# Workshop: Fitting an Antibody to a Helical Face of a VbhA-like Antitoxin

The surface in question is mostly helical, with a neighboring loop. It mixes greasy patches with histidine and acidic side chains, so a binder must offer both nonpolar bulk and well-placed polar groups. It belongs to the target, an antitoxin VbhA domain-containing protein from Xanthomonadaceae.

Target: MKQGSTHSPLPLDEQEAQLRHAHVESWIADQHAAGFGVDQHMANALDAYLEGAVALPELLTELRRPYLQ

Starting binder, an antibody Fv: VH: QVQLVQSGAEVKKPGASVKVSCKASGYTDTNSSDNWVRQATGQGLEWMGGMPLYNGETGYAQKFQGRVTMTTNTAISTAYMELSSLRSEDTAVYYCVRMRRRVSQSGWTYWLDPWGQGTLVTVSS VL: QSVLTQPPSASGTPGQRVTISCSGSSSNIGGHDVSWYQQLPGTAPKLLIYSNDERPSGVPDRFSGSKSGTSASLAIGGLQSEDEADYYCAAKDSSDDTGVVFGGGTRLTVL

Co-folded model of the target and the binder:
Amino acid sequence: MKQGSTHSPLPLDEQEAQLRHAHVESWIADQHAAGFGVDQHMANALDAYLEGAVALPELLTELRRPYLQ
Amino acid sequence: QVQLVQSGAEVKKPGASVKVSCKASGYTDTNSSDNWVRQATGQGLEWMGGMPLYNGETGYAQKFQGRVTMTTNTAISTAYMELSSLRSEDTAVYYCVRMRRRVSQSGWTYWLDPWGQGTLVTVSS
Amino acid sequence: QSVLTQPPSASGTPGQRVTISCSGSSSNIGGHDVSWYQQLPGTAPKLLIYSNDERPSGVPDRFSGSKSGTSASLAIGGLQSEDEADYYCAAKDSSDDTGVVFGGGTRLTVL
Repeated sequence: MKQGSTHSPLPLDEQEAQLRHAHVESWIADQHAAGFGVDQHMANALDAYLEGAVALPELLTELRRPYLQ
Repeated sequence: QVQLVQSGAEVKKPGASVKVSCKASGYTDTNSSDNWVRQATGQGLEWMGGMPLYNGETGYAQKFQGRVTMTTNTAISTAYMELSSLRSEDTAVYYCVRMRRRVSQSGWTYWLDPWGQGTLVTVSS
Repeated sequence: QSVLTQPPSASGTPGQRVTISCSGSSSNIGGHDVSWYQQLPGTAPKLLIYSNDERPSGVPDRFSGSKSGTSASLAIGGLQSEDEADYYCAAKDSSDDTGVVFGGGTRLTVL
């Protein structure tokens, strides 16, 4: 039932779509609770994950992209 | 790119129920939800409830809790809104509308697009 | 009684710039983005502005939006007779009672 299609634009099944939406909602809530925003790069990656274009490992890599401090 | 086409006008008596349909055509993204908004003649817009496409979990405006039921038949891309125990003040144009969202710096940003053409429901004795 | 407050009417002459205000609270406009809708007589509302200031394809650039604090504003520059319509603002509301709240609408007359 679950489909781990990396880089595929194909429609997600209902359970996978629910899981991805829950992941993104939780991540955004955690960022806000910690006082952080979501930059455009992160927003684009999260939207791509929701649409099924990227898998979770790729999303996590994009979300951890370092910034110069 | 999505178009919404609603069922035709209805005339109902007080105490009856009405079920309005809304058929979607074109591409649909799971970040959207089926929503219903009504407008009495010469009045403003009133949100009734919504159902996200990805999980189907309805949320109804408090004013309509207990009288409204929103359902879908995904096989034919059709959403339904049923309003029971009709009264004369339920006379209105009922719109189906897609609420879309995307991730933004503020978390989520939402908007209503597209709108169906509207369905006039007249409740009179 | 709308949750978001708009003036009930506005007017201008062709070529003028008109603004329409939308006032809310911290539970709606203060924490959520605003969208605006144009409703011509006898038609369904149509998206005009989303995400506070973005225009969908097909909406002229003389329409613009802004948000500050718990208030939002729609500006219409170069006013034209076809702009005569009702205008509604909307936002999500984080209170448990509602999902989307609308302004009461503003009837714009082009003189």

HC and LC are the binder's heavy and light chains, numbered sequentially along each chain. In the starting model, HC Trp108 lies against target Val24, Glu25, Ile28 and Leu50, while HC Val103 sits among Ile28, Ala43, Leu46 and Asp47. HC Arg101 forms a salt bridge with Glu25.

Both the structures and the verdicts on binding are computed, not measured; whether any of these designs truly binds is unknown. Each variant is compared with the working design, the best so far.

## 1. HC positions 31, 54, 100 and 103

Problem: Rate HC p.Asn31Ser/p.Tyr54Phe/p.Arg100Ser/p.Val103Ile: helps, hurts, or neutral? Asn31 rests on target His21. Tyr54 covers Gln18 and His21 and hydrogen-bonds to Glu25. Arg100 has no steady contact. Val103 fills a mostly nonpolar patch and makes a backbone hydrogen bond to Asp47.

Solution: Hurts, by a plain margin in the prediction. The working design stays as it was. The model gives no trustworthy placement for the new residues, so contacts cannot explain the loss. One possible factor is that phenylalanine lacks the hydroxyl of Tyr54, and with it a means of hydrogen bonding.

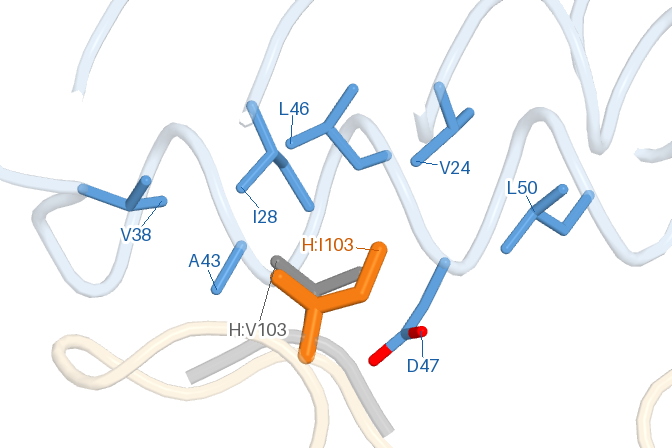
Close-up of HC p.Val103Ile, with the old side chain gray, the new one orange and target residues including Ile28, Ala43, Leu46 and Asp47 blue. Dashes in these pictures mark polar contacts in a single prediction; a bond that most other predictions lack is treated as absent in the text.

## 2. HC positions 52, 102, 105 and 110

Problem: Would it be possible to tell how binding shifts, if at all, with the HC p.Pro52Ser/p.Arg102Lys/p.Gln105Gly/p.Tyr110Ile variant? Gln105 lies over target Val38 and Asp39. Arg102 only grazes Asp47, and Pro52 and Tyr110 have no steady contact.

Solution: It shifts downward, and the predicted drop is large. The working design is kept. No reliable pose emerges for the mutated residues. Glycine has no side chain to cover Val38 and Asp39, which may contribute, though the four mutations cannot be separated.

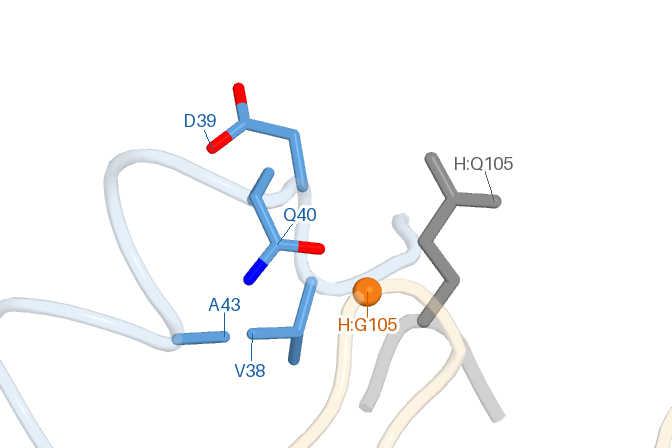
Close-up of HC p.Gln105Gly near target Val38, Asp39, Gln40 and Ala43.

## 3. HC positions 29, 105 and 106, with LC position 99

Problem: Rate HC p.Asp29Glu/p.Gln105Tyr/p.Ser106Asn with LC p.Gly99Ser as positive, negative, or null for affinity. Asp29 sits close to target Glu51, a pairing of like charges. Gln105 covers Val38 and Asp39, Ser106 lightly brushes His32, and LC Gly99 has no steady contact.

Solution: Positive, most likely, and by a large predicted margin. This variant becomes the working design. Tyr105 now rests on Gly37, with backbone hydrogen bonds to His32 and to the backbone of Val38. Glu29 keeps the like-charge proximity but also lies against Glu51. Nearby, Tyr27 gains a hydrogen bond to Glu51, and Thr30 gains one to the backbone of Leu50 and, through its own backbone, one to Glu51. Asn106 and LC Ser99 change little. The larger, aromatic Tyr105 may help settle the loop, but no single mutation can claim the gain.

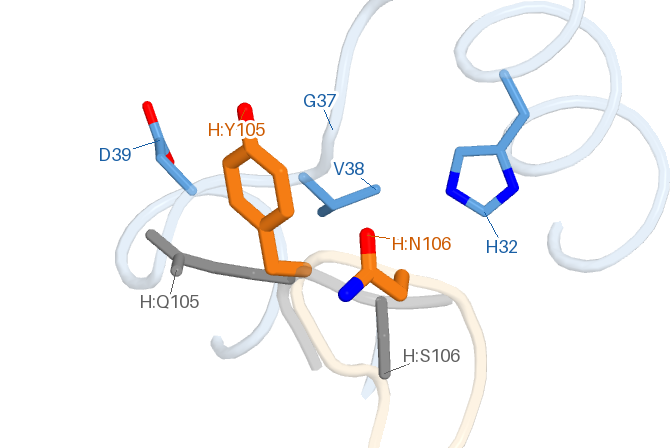
Close-up of HC p.Gln105Tyr/p.Ser106Asn beside target His32, Gly37, Val38 and Asp39.

## 4. HC positions 31, 54, 101 and 108

Problem: What is the binding outcome of HC p.Asn31Tyr/p.Tyr54Leu/p.Arg101Lys/p.Trp108Ile? In the working design, Asn31 touches target His21 and makes a backbone hydrogen bond to Glu51. Tyr54 covers Gln18 and His21, with a backbone hydrogen bond to Gln18. Arg101 bonds to His21 and pairs with Glu25. Trp108 spans Val24, Glu25, Ile28 and Leu50 and hydrogen-bonds to Glu25.

Solution: A reduction, predicted to be large, so the working design carries on unchanged. The new side chains have no dependable placement. Isoleucine is nonpolar but smaller than tryptophan and not aromatic, so it probably covers less of that broad patch.

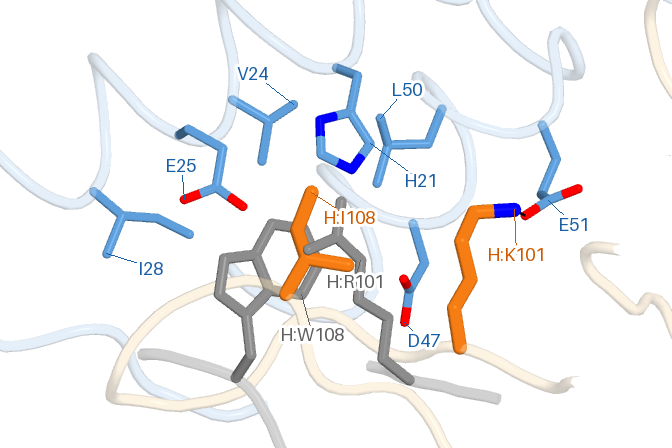
Close-up of HC p.Trp108Ile/p.Arg101Lys around target Val24, Glu25, Ile28 and Leu50.

## 5. HC positions 29, 54, 103 and 105

Problem: Rate HC p.Glu29Tyr/p.Tyr54Asn/p.Val103Leu/p.Tyr105Asn: helps, hurts, or neutral? Glu29 lies against target Glu51, and Tyr54 against Gln18 and His21. Val103 nestles among Ile28, Val38, Ala43, Leu46 and Asp47. Tyr105 touches Gly37 and makes backbone hydrogen bonds to His32 and Val38.

Solution: Hurts, and the model expects a large loss. The working design remains in place. The interface cannot be placed with confidence, so the contacts do not show which mutation matters. Asn105 is smaller than tyrosine and not aromatic, a plausible part of the cost.

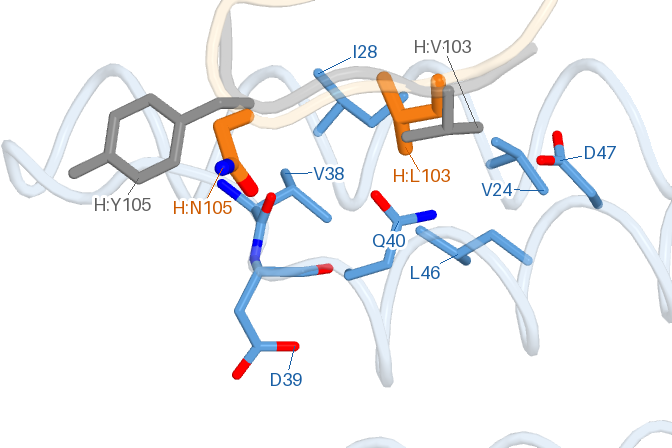
Close-up of HC p.Val103Leu/p.Tyr105Asn, laid onto the earlier design's pose, with target Ile28, Val38, Leu46 and Asp47.

## 6. HC positions 52, 105, 106 and 112

Problem: How does binding shift, if at all, with the HC p.Pro52Arg/p.Tyr105Val/p.Asn106Ser/p.Leu112Ser variant? Pro52 and Leu112 have no steady contact. Tyr105 holds target Gly37, His32 and Val38 as before, and Asn106 just reaches His32.

Solution: It shifts downward, with a large predicted loss; the working design is retained. Arg52 does gain a salt bridge with Glu25, but Val105 moves to Asp39 and Gln40, giving up the earlier backbone hydrogen bonds. Tyr27 loses its bond to Glu51, Glu29 its contact there, and Thr30 its bond to the backbone of Leu50. The new charge pair apparently does not repay these losses.

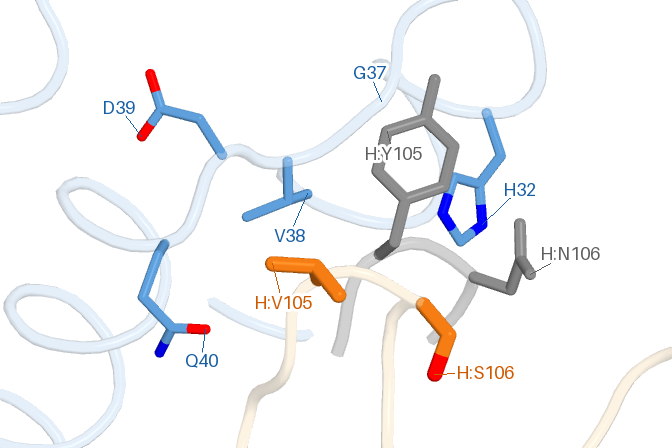
Close-up of HC p.Tyr105Val/p.Asn106Ser near target His32, Gly37, Val38, Asp39 and Gln40.

## 7. HC positions 27, 29, 55 and 104

Problem: Rate HC p.Tyr27Ala/p.Glu29Gln/p.Asn55Val/p.Ser104Gly as positive, negative, or null for affinity. Tyr27 hydrogen-bonds to target Glu51, and Glu29 lies against the same residue. Asn55 sits on Gln18, while Ser104 has only a faint contact with Val38.

Solution: Negative, most likely, and strongly so in the prediction. The working design is not replaced. None of the new residues settles into a credible position. Alanine cannot hydrogen-bond through its side chain, so the link from position 27 to Glu51 is probably lost.

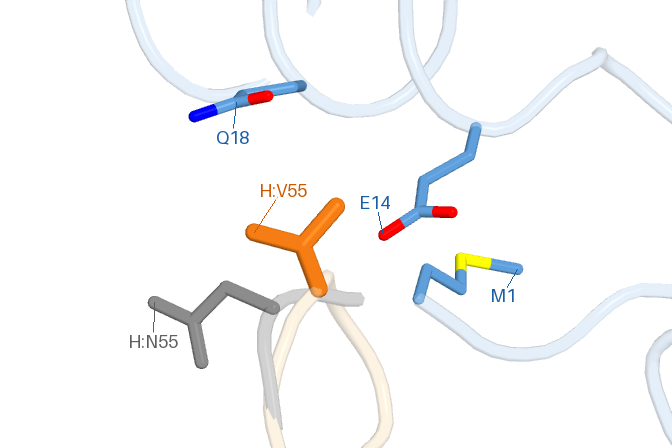
Close-up of HC p.Asn55Val with target Met1, Glu14 and Gln18.

## 8. HC positions 29, 32, 102 and 105

Problem: What is the binding outcome of HC p.Glu29Tyr/p.Ser32Thr/p.Arg102Lys/p.Tyr105Pro? Glu29 lies against target Glu51, Ser32 touches nothing steadily, and Arg102 rests on Asp47. Tyr105 contacts Gly37 and has its backbone hydrogen bonds to His32 and Val38.

Solution: A reduction, again large by prediction, and the working design holds. Tyr29 has no steady contact, Lys102 merely skims Asp47, and Pro105 shifts to Gln40. The Tyr27 and Thr30 hydrogen bonds to Glu51 and Leu50 also vanish. Proline restricts the backbone, which may disfavor the loop's earlier arrangement.

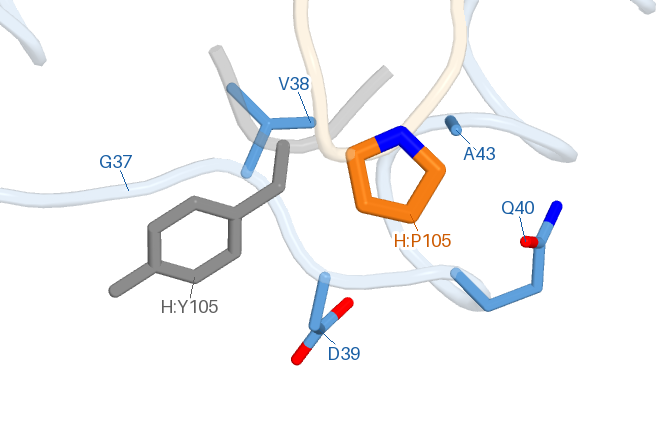
Close-up of HC p.Tyr105Pro near target Gly37, Val38, Asp39 and Gln40.

## 9. HC positions 54, 55, 57 and 110

Problem: Rate HC p.Tyr54Asn/p.Asn55Trp/p.Glu57Lys/p.Tyr110Glu: helps, hurts, or neutral? Tyr54 covers target Gln18 and His21 and makes a backbone hydrogen bond to Gln18. Asn55 touches Gln18. Glu57 and Tyr110 have no steady contact.

Solution: Helps, by a plain predicted margin, and this variant becomes the working design. Asn54 now reaches Ala17 as well as Gln18 and His21, while Trp55 lies on His21. Thr30 gains contact with Ala17 and hydrogen bonds to His21 from both side chain and backbone. Lys57 and Glu110 still touch nothing steadily. Trp55's large aromatic surface may suit His21, though the credit stays shared.

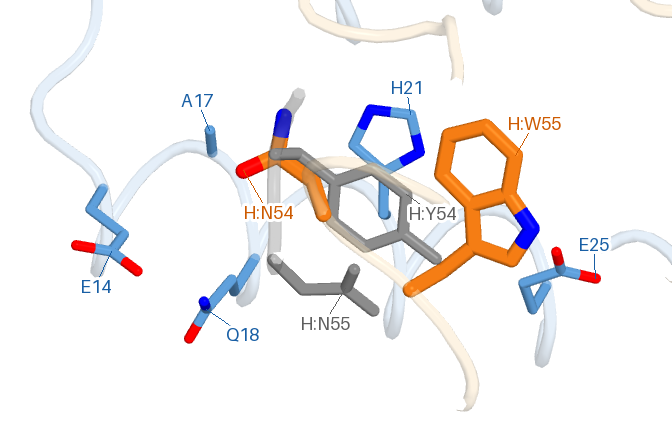
Close-up of HC p.Tyr54Asn/p.Asn55Trp around target Ala17, Gln18, His21 and Glu25.

## 10. HC positions 54, 55, 105 and 106

Problem: How does binding shift, if at all, with the HC p.Asn54Tyr/p.Trp55Asn/p.Tyr105Gly/p.Asn106Ser variant? Asn54 touches target Ala17, Gln18 and His21, and Trp55 covers His21. Tyr105 anchors to Gly37, His32 and Val38; Asn106 grazes His32.

Solution: It shifts downward, by a large predicted amount, leaving the working design in force. Tyr54 and Asn55 return to their original contacts, but Gly105 makes only faint ones. Asn31 gains Leu50, whereas Tyr27 loses its bond to Glu51 and Thr30 its contact with Ala17. Losing two large aromatic side chains, at 55 and 105, probably costs contact surface.

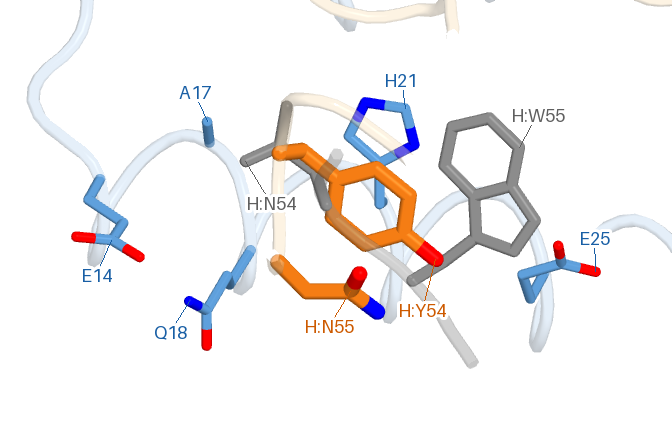
Close-up of HC p.Asn54Tyr/p.Trp55Asn with target Ala17, Gln18, His21 and Glu25.

## 11. HC positions 31, 103, 105 and 106

Problem: Rate HC p.Asn31Tyr/p.Val103Trp/p.Tyr105Asn/p.Asn106Thr as positive, negative, or null for affinity. Asn31 contacts target His21 and Glu51. Val103 sits in its patch from Ile28 to Asp47, Tyr105 keeps its loop contacts, and Asn106 brushes His32.

Solution: Negative, most likely, with a large predicted loss. The working design stands. No convincing pose is found. Tryptophan is far bulkier than valine and may not fit the space Val103 occupies.

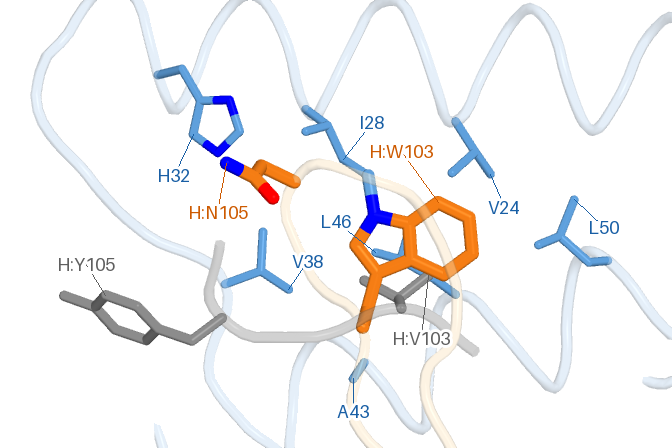
Close-up of HC p.Val103Trp/p.Tyr105Asn among target Ile28, Val38, Ala43 and Leu46.

## 12. HC positions 30, 54, 102 and 108

Problem: What is the binding outcome of HC p.Thr30Tyr/p.Asn54Val/p.Arg102Lys/p.Trp108Lys? Thr30 touches target Ala17 and hydrogen-bonds to His21, Leu50 and Glu51. Asn54 contacts Ala17, Gln18 and His21; Arg102 rests on Asp47; Trp108 covers Val24, Glu25, Ile28 and Leu50.

Solution: A reduction, large in the prediction, so the working design is carried forward. The modelled placement is too uncertain to read contacts from. Lys108 swaps a broad aromatic surface for a charged chain beside Val24, Ile28 and Leu50, a likely mismatch.

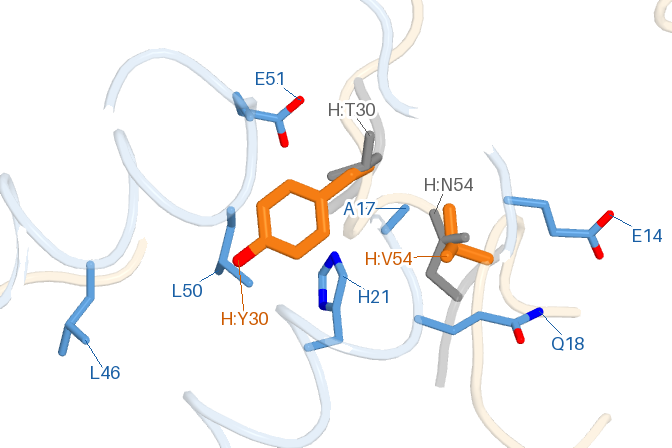
Close-up of HC p.Thr30Tyr/p.Asn54Val, laid onto the earlier design's pose, with target Ala17, His21, Leu50 and Glu51.

## 13. HC positions 31, 54, 103 and 106

Problem: Rate HC p.Asn31Lys/p.Asn54Val/p.Val103Lys/p.Asn106Ser: helps, hurts, or neutral? Asn31 and Asn54 both touch target His21, and Asn31 also makes a backbone hydrogen bond to Glu51. Val103 occupies its mostly nonpolar patch, and Asn106 grazes His32.

Solution: Hurts, with a large computed penalty; the working design is unchanged. The new residues lack a firm pose. Lys103 would bring charge in among Ile28, Val38, Ala43 and Leu46, which probably disfavors it even with Asp47 nearby.

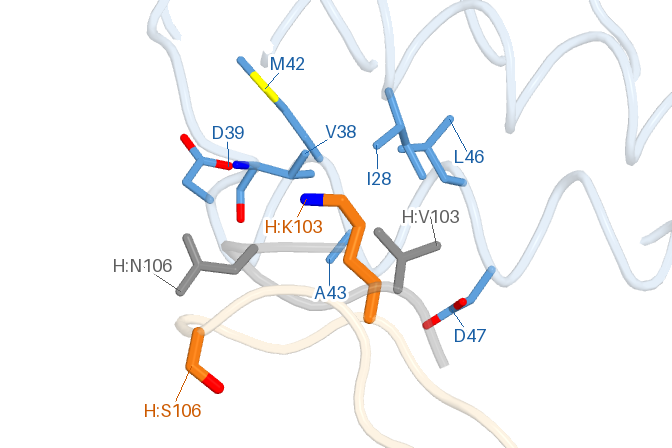
Close-up of HC p.Val103Lys/p.Asn106Ser, laid onto the earlier design's pose, with target Ile28, Val38, Leu46 and Asp47.

## 14. HC positions 27, 54, 103 and 105

Problem: How does binding shift, if at all, with the HC p.Tyr27Asn/p.Asn54Gln/p.Val103Trp/p.Tyr105Gln variant? Tyr27 hydrogen-bonds to target Glu51, Asn54 touches Ala17, Gln18 and His21, Val103 fills its patch, and Tyr105 holds Gly37, His32 and Val38.

Solution: It shifts downward, far below the working design by prediction, and that design stays. Again the model offers no secure placement. Trp103's bulk is a plausible problem, but the contacts cannot confirm it.

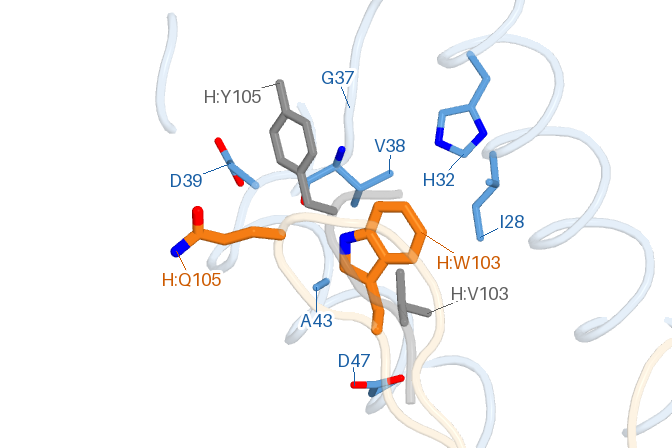
Close-up of HC p.Val103Trp/p.Tyr105Gln, laid onto the earlier design's pose, with target Ile28, Gly37, Val38 and Asp47.

## 15. HC positions 27, 30, 105 and 106

Problem: Rate HC p.Tyr27Glu/p.Thr30Glu/p.Tyr105Phe/p.Asn106Glu as positive, negative, or null for affinity. Tyr27 and Thr30 both hydrogen-bond to target Glu51, and Thr30 also bonds to His21 and Leu50. Tyr105 keeps its loop contacts and Asn106 its slight touch on His32.

Solution: Negative, most likely, and by a large predicted margin. The working design is retained. No pose is reliable enough to interpret. Two added acids near Glu51 probably bring charge repulsion.

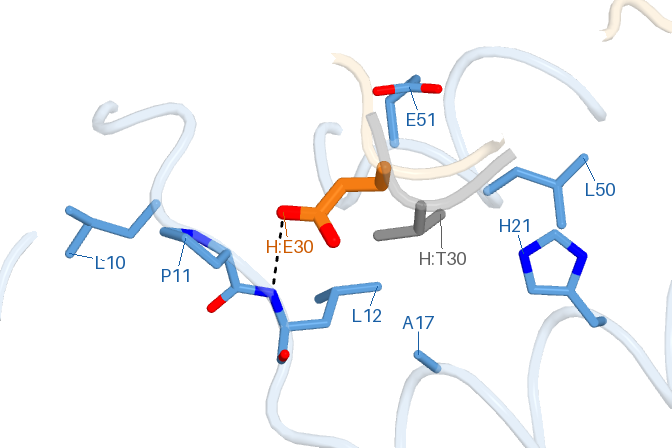
Close-up of HC p.Thr30Glu with target Ala17, His21, Leu50 and Glu51.

## 16. HC positions 31, 104, 105 and 108

Problem: What is the binding outcome of HC p.Asn31Leu/p.Ser104Ile/p.Tyr105Met/p.Trp108Tyr? Asn31 contacts target His21 and Glu51, Ser104 just meets Val38, Tyr105 holds its loop contacts, and Trp108 spans Val24, Glu25, Ile28 and Leu50.

Solution: A reduction, large by prediction, and the working design is not displaced. The variant's contacts cannot be placed with confidence. Tyr108 is aromatic but smaller than tryptophan, so it may cover less of the patch.

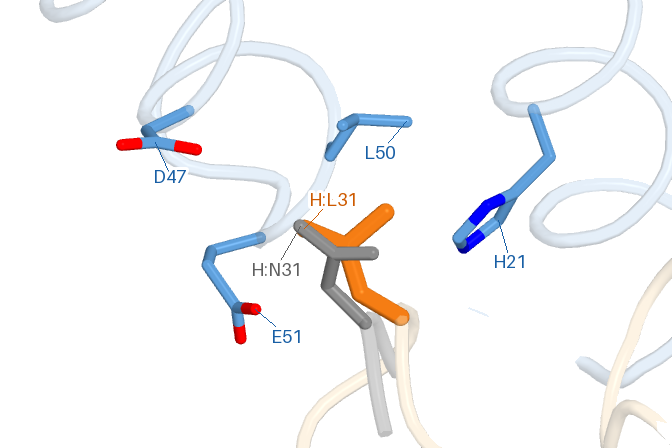
Close-up of HC p.Asn31Leu near target His21, Asp47, Leu50 and Glu51.

## The overall best

The variant from section 9 is the overall best, and its predicted improvement over the starting binder is large. It combines HC p.Asp29Glu/p.Tyr54Asn/p.Asn55Trp/p.Glu57Lys/p.Gln105Tyr/p.Ser106Asn/p.Tyr110Glu with LC p.Gly99Ser.

Final binder: VH: QVQLVQSGAEVKKPGASVKVSCKASGYTETNSSDNWVRQATGQGLEWMGGMPLNWGKTGYAQKFQGRVTMTTNTAISTAYMELSSLRSEDTAVYYCVRMRRRVSYNGWTEWLDPWGQGTLVTVSS VL: QSVLTQPPSASGTPGQRVTISCSGSSSNIGGHDVSWYQQLPGTAPKLLIYSNDERPSGVPDRFSGSKSGTSASLAIGGLQSEDEADYYCAAKDSSDDTSVVFGGGTRLTVL

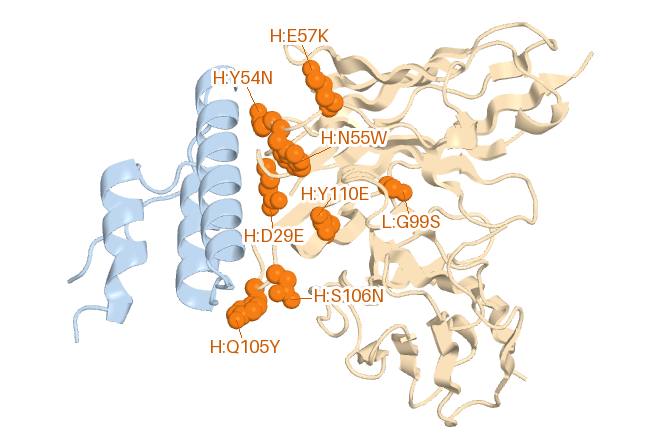
The whole final complex, with the target pale blue, the binder pale orange and the side chains that differ from the start shown as orange spheres.

## What this target wants from a binder

The heavy chain carries the modelled interface. The predictions favor a large aromatic at HC 108, where tryptophan covers Val24, Glu25, Ile28 and Leu50; isoleucine, lysine and tyrosine all appear only in losing sets. At HC 103 they favor compact, nonpolar valine. Isoleucine, leucine, tryptophan and lysine each arrive in variants that lose, so extra bulk or charge there looks risky.

At HC 105, tyrosine is the favored choice, and every replacement tried falls in a losing set, even the closely related phenylalanine. Arginine at HC 101 offers a positive charge to Glu25, and its one replacement, lysine, also loses in company.

Around His21 and Glu51, the predictions favor small polar residues at HC 30 and 31, tyrosine at 27 and glutamate at 29. That glutamate sits near another acid, so it is a feature of the best design rather than a general rule; adding further acids there looks unwise. Asparagine at HC 54 with tryptophan at 55 belongs to the best design, yet Asn54 also appears in an earlier losing set, so its value may depend on its partners.

Since mutations were always tested in groups of four, these are preferences to test one at a time, not settled rules.